The target, the allosteric (dimerisation) domain protein of 2-isopropylmalate synthase LeuA from a Tissierellia bacterium, had this sequence: MSIDTVKRDYESMERDIERLDSIMSCKFVVDGDEVKEIHIVSNGTRPPKQISRDVQSVLIATYESYIDHKIISIAELPGGELSKRTSRLKIERISYEERGKKTSVEVALADESKIYESSTTGINTNRNVERMLVKTVLENVEKSLGIQDRFILEEVKTVDLSSSNGVVIVVLVYITEEQEKRLCGSSLIEGDYRRAVVKATLDALNRIIIR

The binder was a nanobody, numbered sequentially along its chain, and started as: EVQLQASGGGLVQAGGSLRLSCAASGRTLSYAPMAWFRQAPGKEREFVTAIYGPRNWTSYTDSVKGRFTISRDNAKNTVYLEMNSLKPEDTAVYYCATQTTYRDGDPYSEDAYDYWGQGTQVTVSS

Modelled complex:
Amino acid sequence: MSIDTVKRDYESMERDIERLDSIMSCKFVVDGDEVKEIHIVSNGTRPPKQISRDVQSVLIATYESYIDHKIISIAELPGGELSKRTSRLKIERISYEERGKKTSVEVALADESKIYESSTTGINTNRNVERMLVKTVLENVEKSLGIQDRFILEEVKTVDLSSSNGVVIVVLVYITEEQEKRLCGSSLIEGDYRRAVVKATLDALNRIIIR
Amino acid sequence: EVQLQASGGGLVQAGGSLRLSCAASGRTLSYAPMAWFRQAPGKEREFVTAIYGPRNWTSYTDSVKGRFTISRDNAKNTVYLEMNSLKPEDTAVYYCATQTTYRDGDPYSEDAYDYWGQGTQVTVSS
């Protein structure tokens, strides 16, 4: 019979903790018979204090193991599996106000039940305003998905087709715990440039965020 | 608040030309669409032309393409409509408008525009 340390109890604890909502992985750091640290990777959809309480509860209820919350370390990583949407977000409103060197953009996106609103203020240059529009859309979409910092703007480009036609192209980076994936979207410019930037951004996102 | 003042209308013979101006007062309109609409006697107000975006993209209704040219001067906060080869059918009150807030819908519909000028009369005699 081996005299090696039995790992089964800790592996069972890790497995049970990993079944909790928003937990991507759990690892115990053990020194002899003492648990020194519990390392948790979270997808960022729940507050760390709530996760810590749930971990303590599972350990007490199933293993009669009483641990100090101070040994629980929670790291939030962008890039876990998305809880995808069943319907597309629609543009409810885009507001734009210039005041000297600054501008403010507000975007409201809606589905059947909720309106998601965000605003961004910054220096009033053409390039900065179009980037601010994209960022504001990303904030709204991430709110709707319960995530943070998963979608990063890489590039906004406008291509002229004629004096009355243009196309906006948006390139995003979708960040997971293992890799970065590039997304591309586009929209014709018809009557409102702000609308086209927002539509191109949503076009890039919909391939990954819609079931 | 934005206030718009259209001017430059008048009486002209068929084949003639006019230049309309729309001066904006209030805070900046640099990326917002600026448009001209017109309303002929007994008809609904209709879209004529718009200028929008940082590269001044333009759209025109078919009946004025090649005859009308929209432009803007950001230093004067003013939009212009050069109307050439005028026809009696162009007789109308011309209104300028701007869209500071996008709402879902047809961007060329009058419902898309939230600030309007008083209008200027253009009359084209045969």
């Amino acid at each position: 019979m081996s005299i090696d340390t039995v790992k089964r109890d800790y592996e069972s604890m890790e497995r049970d903790i990993e079944r909790l909502d928003s937990i991507m992985s759990c690892k115990f750091v053990v020194d002899g018979d003492e648990v020194k640290e519990i390392h948790i990777v979270s997808n960022g959809t729940r507050p760390p204090k709530q996760i810590s309480r749930d971990v303590q509860s599972v350990l007490i209820a199933t293993y009669e193991s009483y641990i100090d919350h101070k040994i629980i370390s929670i790291a939030e990583l962008p890039g876990g599996e998305l809880s995808k949407r069943t319907s597309r977000l629609k543009i409810e409103r885009i507001s734009y106000e210039e005041r000297g060197k600054k501008t403010s953009v507000e975007v409201a996106l809606a589905d059947e039940s909720k309106i998601y609103e965000s605003s961004t203020t910054g220096i009033n240059t053409n390039r900065n305003v179009e980037r601010m529009l994209v960022k504001t859309v990303l904030e709204n979409v991430e709110k709707s998905l319960g995530i943070q910092d998963r979608f990063i703007l890489e590039e906004v480009k406008t291509v002229d087709l004629s004096s009355s036609n243009g196309v906006v192209i948006v390139v995003l980076v979708y960040i997971t715990e293992e890799q970065e994936k590039r997304l591309c979207g586009s929209s014709l410019i018809e009557g409102d440039y702000r609308r086209a930037v927002v539509k191109a951004t949503l076009d890039a996102l919909n391939r990954i965020i819609i079931r | 608040e934005v206030q718009l003042q259209a001017s430059g209308g008048g009486l002209v013979q068929a084949g003639g030309s006019l230049r309309l101006s729309c001066a904006a007062s209030g805070r900046t309109l640099s990326y917002a669409p600026m448009a001209w609409f017109r309303q002929a006697p007994g008809k609904e107000r209709e879209f004529v032309t718009a200028i929008y975006g940082p590269r001044n993209w333009t759209s025109y209704t078919d009946s004025v393409k090649g005859r009308f040219t929209i432009s803007r001067d950001n230093a004067k906060n003013t939009v212009y409509l050069e109307m050439n080869s005028l026809k009696p059918e162009d007789t109308a009150v011309y209104y300028c408008a701007t869209q500071t807030t996008y709402r879902d819908g047809d961007p060329y519909s009058e419902d898309a525009y939230d600030y309007w000028g008083q209008g200027t009369q253009v009359t084209v005699s045969s």

The site on the target spanned a strand running from I91 to E98, helical residues around N126 and V129, another strand bearing T158 and D160, and the I189 to D192 loop leading into helical Y193, R194 and R195. Every structure and outcome described here came from a prediction model, and none was measured in a laboratory. Each round added mutations to the parent sequence, meaning the best design so far, and was judged against it.

Round 1 tried Y52V+R103E. In CDR2, Y52 lay against the target's I189 and G191, while R103 in CDR3 sat near the like-charged target R93. The pair was strongly disfavored by the calculation, which could not place the binder reliably. Removing a charge repulsion sounded helpful, but valine may have been too small to cover the target loop.

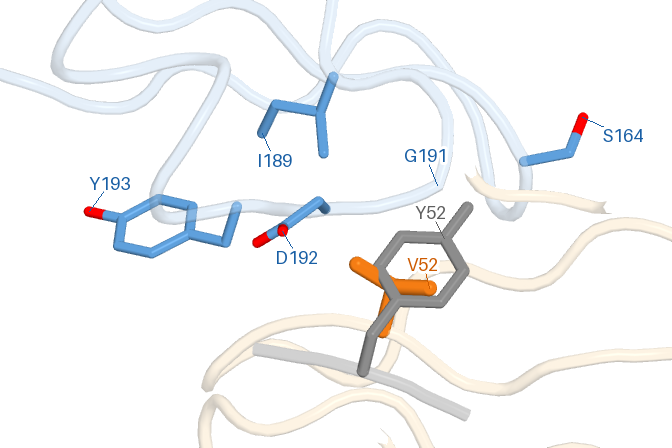
Y52V beside target I189, G191 and D192, with the old side chain gray, the new one orange and target residues blue. These views use one predicted model apiece and draw its polar contacts as dashes; only those that persist from model to model count as bonds in the text.

Round 2 introduced R27F+T100V. In CDR1, R27 was close to another positive charge, target R99, and T100 in CDR3 made a backbone hydrogen bond to target R194. The modelled interface improved, and this became the parent sequence. F27 only grazed target E98, and V100 kept the backbone bond, which needs no particular side chain. Relief of the repulsion was one possible explanation, though either mutation could have been responsible.

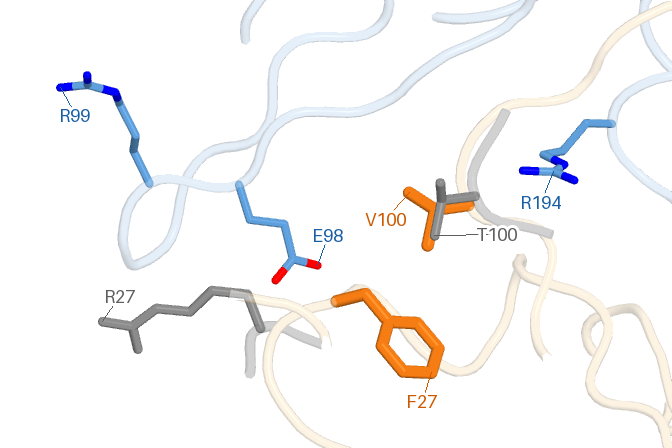
R27F and T100V with target E98, R99 and R194.

In round 3, the mutations were W57S+Q99D. W57 of CDR2 covered target T158, N165, G166, I189 and Y193 and hydrogen-bonded to D160 and the N165 backbone. The backbone of the binder's Q99 bonded to target R194. Binding was predicted to weaken sharply, and no trustworthy arrangement emerged. Serine probably could not replace the broad indole surface, although a new negative charge near target D192 may also have hurt.

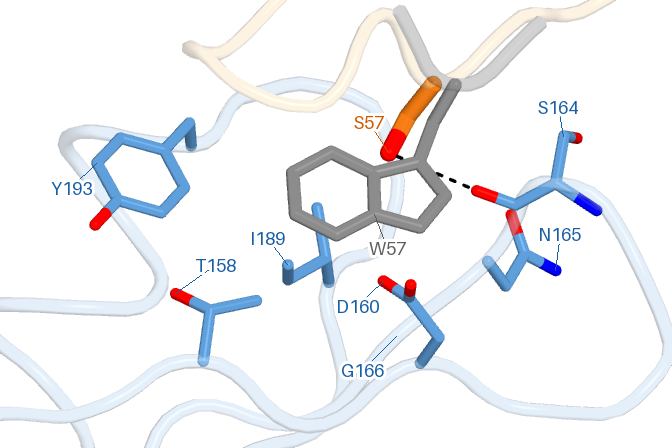
W57S among target T158, D160, N165, I189 and Y193.

Round 4 tested F27R alone, restoring arginine where phenylalanine had brushed target E98. The calculation was essentially indifferent, and the parent sequence kept F27. R27 now made only glancing contact with target Y96. Since this variant differed from the start only by T100V, the valine was the likelier source of the gain in round 2, for reasons the contacts did not reveal.

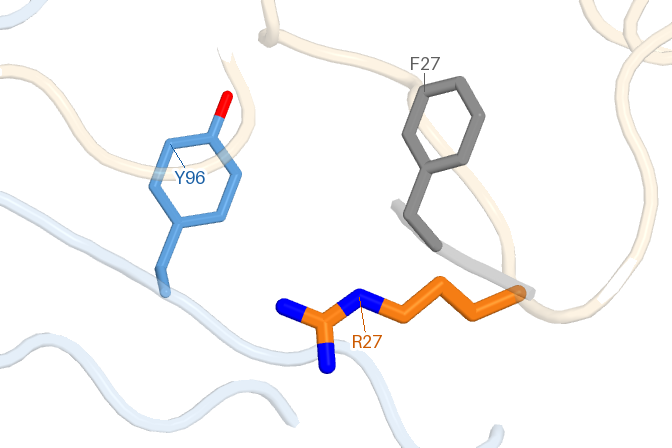
F27R near target Y96, with the old binder laid onto the new pose.

Round 5 combined Y31F in CDR1 with P54G in CDR2. Y31 rested on target N126 and V129, and P54 on Y193. The modelled interface deteriorated badly. F31 actually extended its reach to target Y96 and Y193, but G54 only skimmed N126, and the binder's W57 lost its hydrogen bond to D160. Exchanging rigid proline for flexible glycine may have loosened CDR2, though the missing tyrosine hydroxyl could also have mattered.

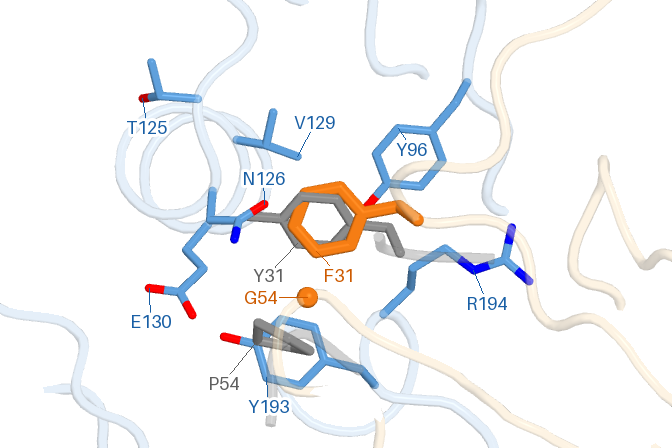
Y31F and P54G with target Y96, N126, V129 and Y193.

Round 6 made the single mutation Y108F, at a CDR3 residue lying against target G191. Predicted binding was about unchanged, and the mutation was not kept. F108 occupied the same spot, suggesting that the ring sufficed and the hydroxyl added little.

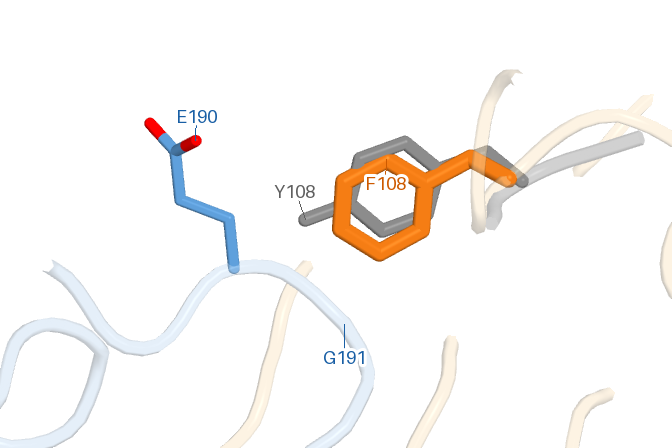
Y108F next to target E190 and G191.

Round 7 enlarged neighboring CDR3 residues with V100I+T101Y. V100 supplied the backbone bond to target R194, and T101 touched R93 and S95. The pair was predicted to diminish binding greatly. I100 preserved the bond, but Y101 touched only S95, and the binder's T58 lost a backbone bond to target S163. Extra bulk so close to the target strand may have shifted the whole binder.

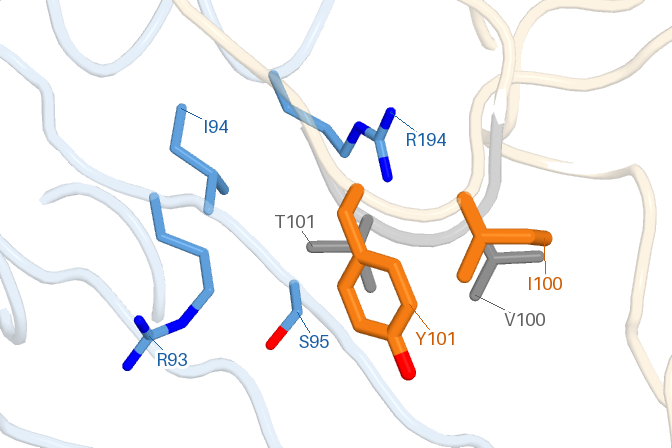
V100I and T101Y with target R93, S95 and R194.

Round 8 brought Y31W+D104P. Y31 was still on target N126 and V129, while D104 of CDR3 hardly reached I91 and E92. These mutations were predicted to boost binding, and both entered the parent sequence. W31 spread across target Y96, N126, V129, E130, L133, Y193 and R194 and hydrogen-bonded to N126, while P104 settled against E92. The larger ring plausibly filled the space between the helices, and proline removed a negative charge near a glutamate and may have stiffened CDR3. Their shares could not be separated.

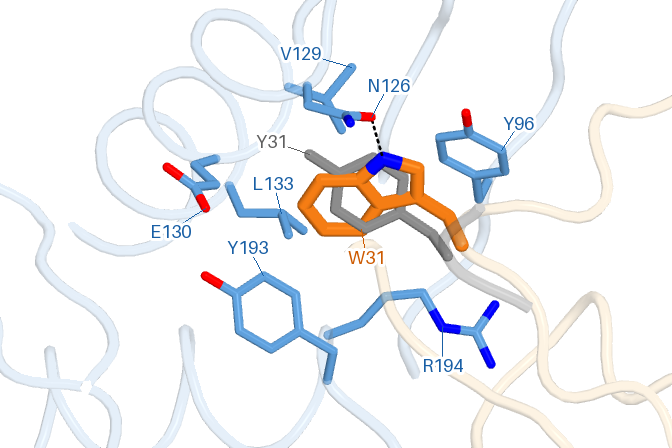
Y31W among target Y96, N126, V129, L133, Y193 and R194.

Round 9 tried W31R+R55T. W31 held that broad patch, and R55 in CDR2 formed a salt bridge with target D160 while leaning on T158 and bonding to its backbone. The calculation disfavored the result. R31 gained a salt bridge to target E98 and hydrogen bonds to N124 and the T125 backbone, but gave up E130, L133, Y193 and R194. T55 touched only I189. The new polar contacts apparently could not repay the lost aromatic surface and D160 pairing.

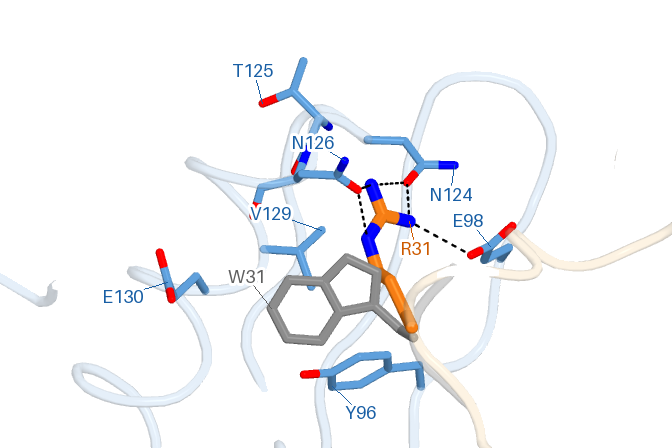
W31R with target Y96, E98, N124, T125, N126 and V129.

For round 10, the mutations were S30A+P54F. S30 in CDR1 had no consistent partner, and P54 lay on target Y193. The modelled interface neither improved nor deteriorated appreciably, so the parent sequence stood. A30 stayed out of contact, while F54 touched both N126 and Y193. Proline therefore seemed replaceable, at least by another ring that maintained the Y193 contact.

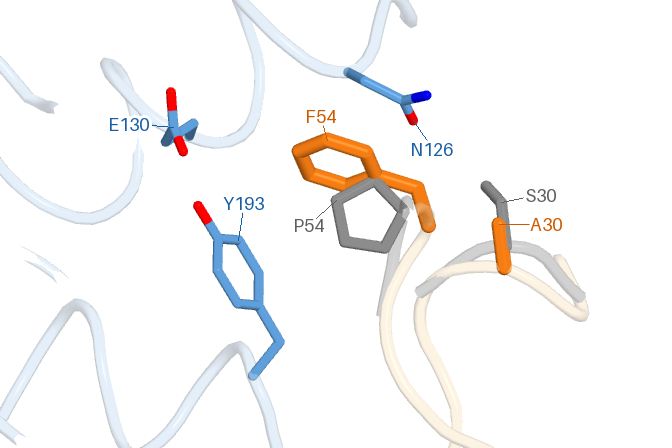
S30A and P54F with target N126, E130 and Y193.

Round 11 paired G53Y with Y102N. G53 in CDR2 just reached target Y193. Y102 in CDR3 nestled against target I91, I94, D192 and R195, with a backbone-to-backbone hydrogen bond to I94 and another hydrogen bond to R195. A large loss of binding was predicted, and the model settled on no dependable complex. Asparagine may have left the tyrosine's space unfilled, or a ring may not have fitted where glycine had been.

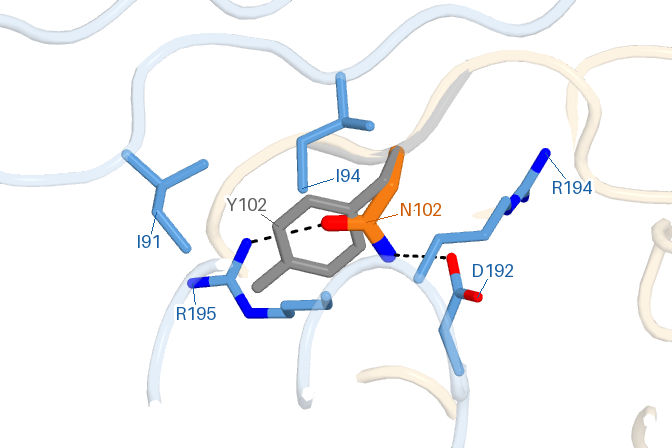
Y102N among target I91, I94, D192 and R195.

Round 12 altered charges through G26R+R103D. G26 in CDR1 made no lasting contact, and R103 lightly touched target E92 and R93. This was predicted to weaken binding. R26 found no partner and D103 kept the same faint contacts, so the structure offered little explanation. As in round 1, an acid at 103 came with a loss, but it was not tested alone in either case.

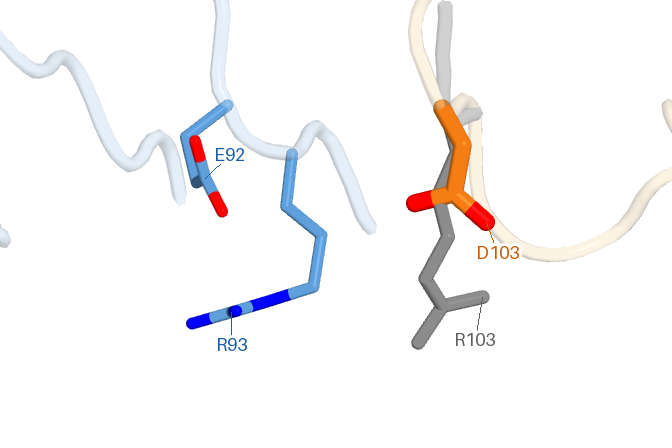
R103D beside target E92 and R93.

Round 13 changed one CDR1 residue, with A32N. The alanine had been in marginal contact with target R194. The mutation was favored by the calculation and joined the parent sequence. N32 itself only brushed target Y96 and R194, but the binder's Y52 gained contact with D192 and a hydrogen bond to the G191 backbone. The benefit was probably indirect, perhaps a better seating of the neighboring loops.

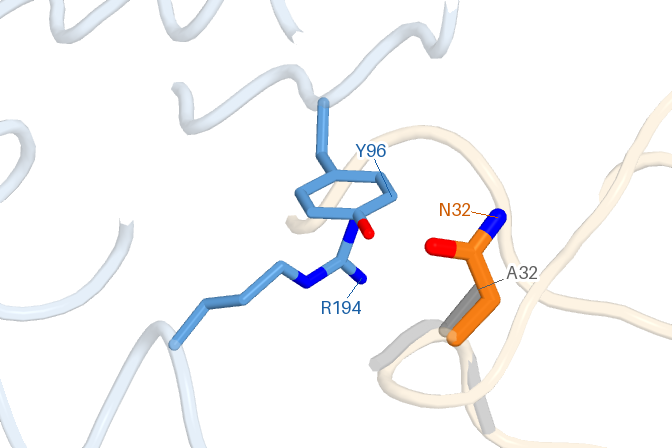
A32N near target Y96 and R194.

Round 14 tested T28E+Y52Q. T28 in CDR1 rested against target E98, and Y52 now ran along I189 to D192, bonded to the G191 backbone. The modelled interface deteriorated. E28 set a negative charge beside E98, while Q52 bonded to the Y193 backbone instead and lost I189 and E190. Both repulsion and poorer coverage of the loop were plausible causes.

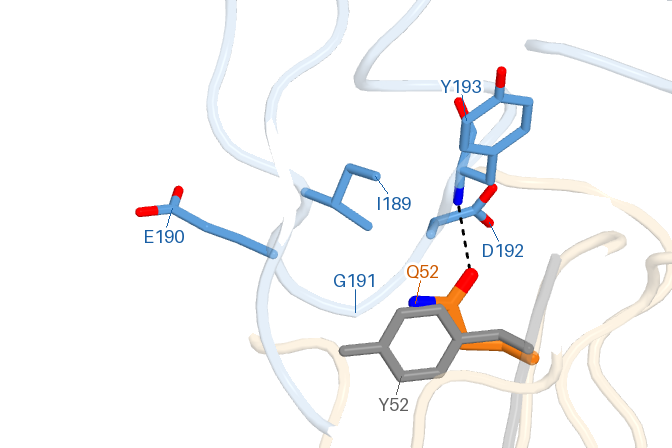
Y52Q along target I189, E190, G191, D192 and Y193.

In round 15 came T28Y+P54V, with T28 again starting against target E98 and P54 against N126 and Y193. Binding was predicted to diminish. Y28 still touched E98, whereas V54 retained only N126. Like glycine, and unlike phenylalanine, valine lost Y193, which suggested that this contact mattered, although T28Y could have contributed.

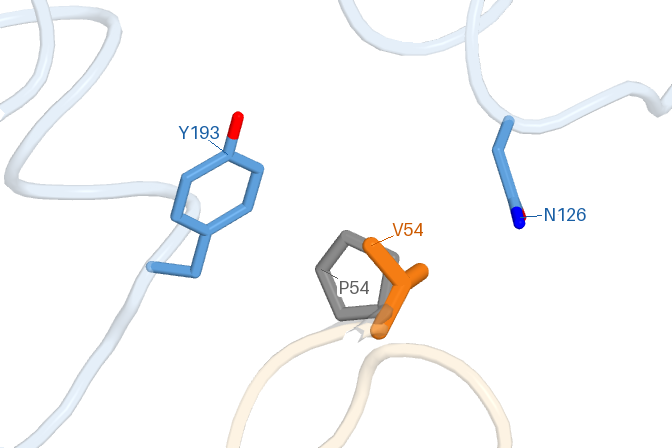
P54V with target N126 and Y193.

Round 16 replaced two tyrosines through Y52H+Y102T. Y52 covered the target's I189 to D192 loop, and Y102 contacted I91, I94, D192 and R195. The pair was disfavored by the calculation. H52 moved toward Y193, bonding to its backbone and leaving I189 and E190. T102 kept the I94 backbone bond and hydrogen-bonded to D192 and R194, but lost I91. Once more, smaller polar residues seemed unable to make up for lost aromatic surface.

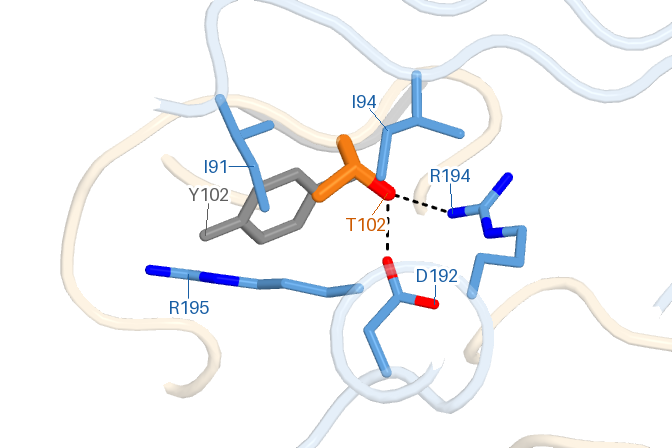
Y102T among target I91, I94, D192, R194 and R195.

The best design was the one from round 13, carrying R27F+Y31W+A32N+T100V+D104P. Its interface was confidently modelled, and it was predicted to bind far more strongly than the start. Its sequence was: EVQLQASGGGLVQAGGSLRLSCAASGFTLSWNPMAWFRQAPGKEREFVTAIYGPRNWTSYTDSVKGRFTISRDNAKNTVYLEMNSLKPEDTAVYYCATQVTYRPGDPYSEDAYDYWGQGTQVTVSS

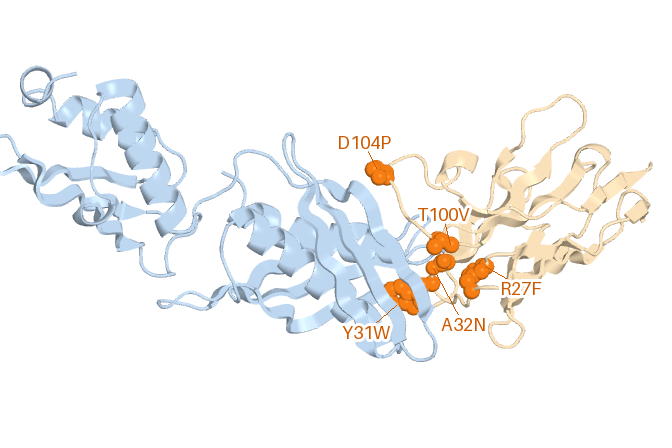
The whole final complex, with the target pale blue, the binder pale orange and side chains that differ from the start as orange spheres.

Taken together, the predictions favored a binder that covered this target with large aromatic side chains: W31 across the helical patch around target N126, V129 and L133, Y52 along the I189 to D192 loop, W57 over T158, I189 and Y193, and Y102 between I91, I94 and R195. Most evidence for these came from paired mutations, so their individual importance remained an inference. The favored designs also kept a ring at binder position 54 against target Y193, R55 paired with target D160, and CDR3 backbone bonds to target I94 and R194. Asparagine at binder position 32 helped, valine at 100 probably did, and proline at 104 shared in a gain, while positions 27 and 108 tolerated the alternatives tried. The predictions argued against shrinking the main aromatics, even in exchange for new hydrogen bonds, against adding bulk at 100 and 101, and, more tentatively, against acids at binder positions 28, 99 and 103.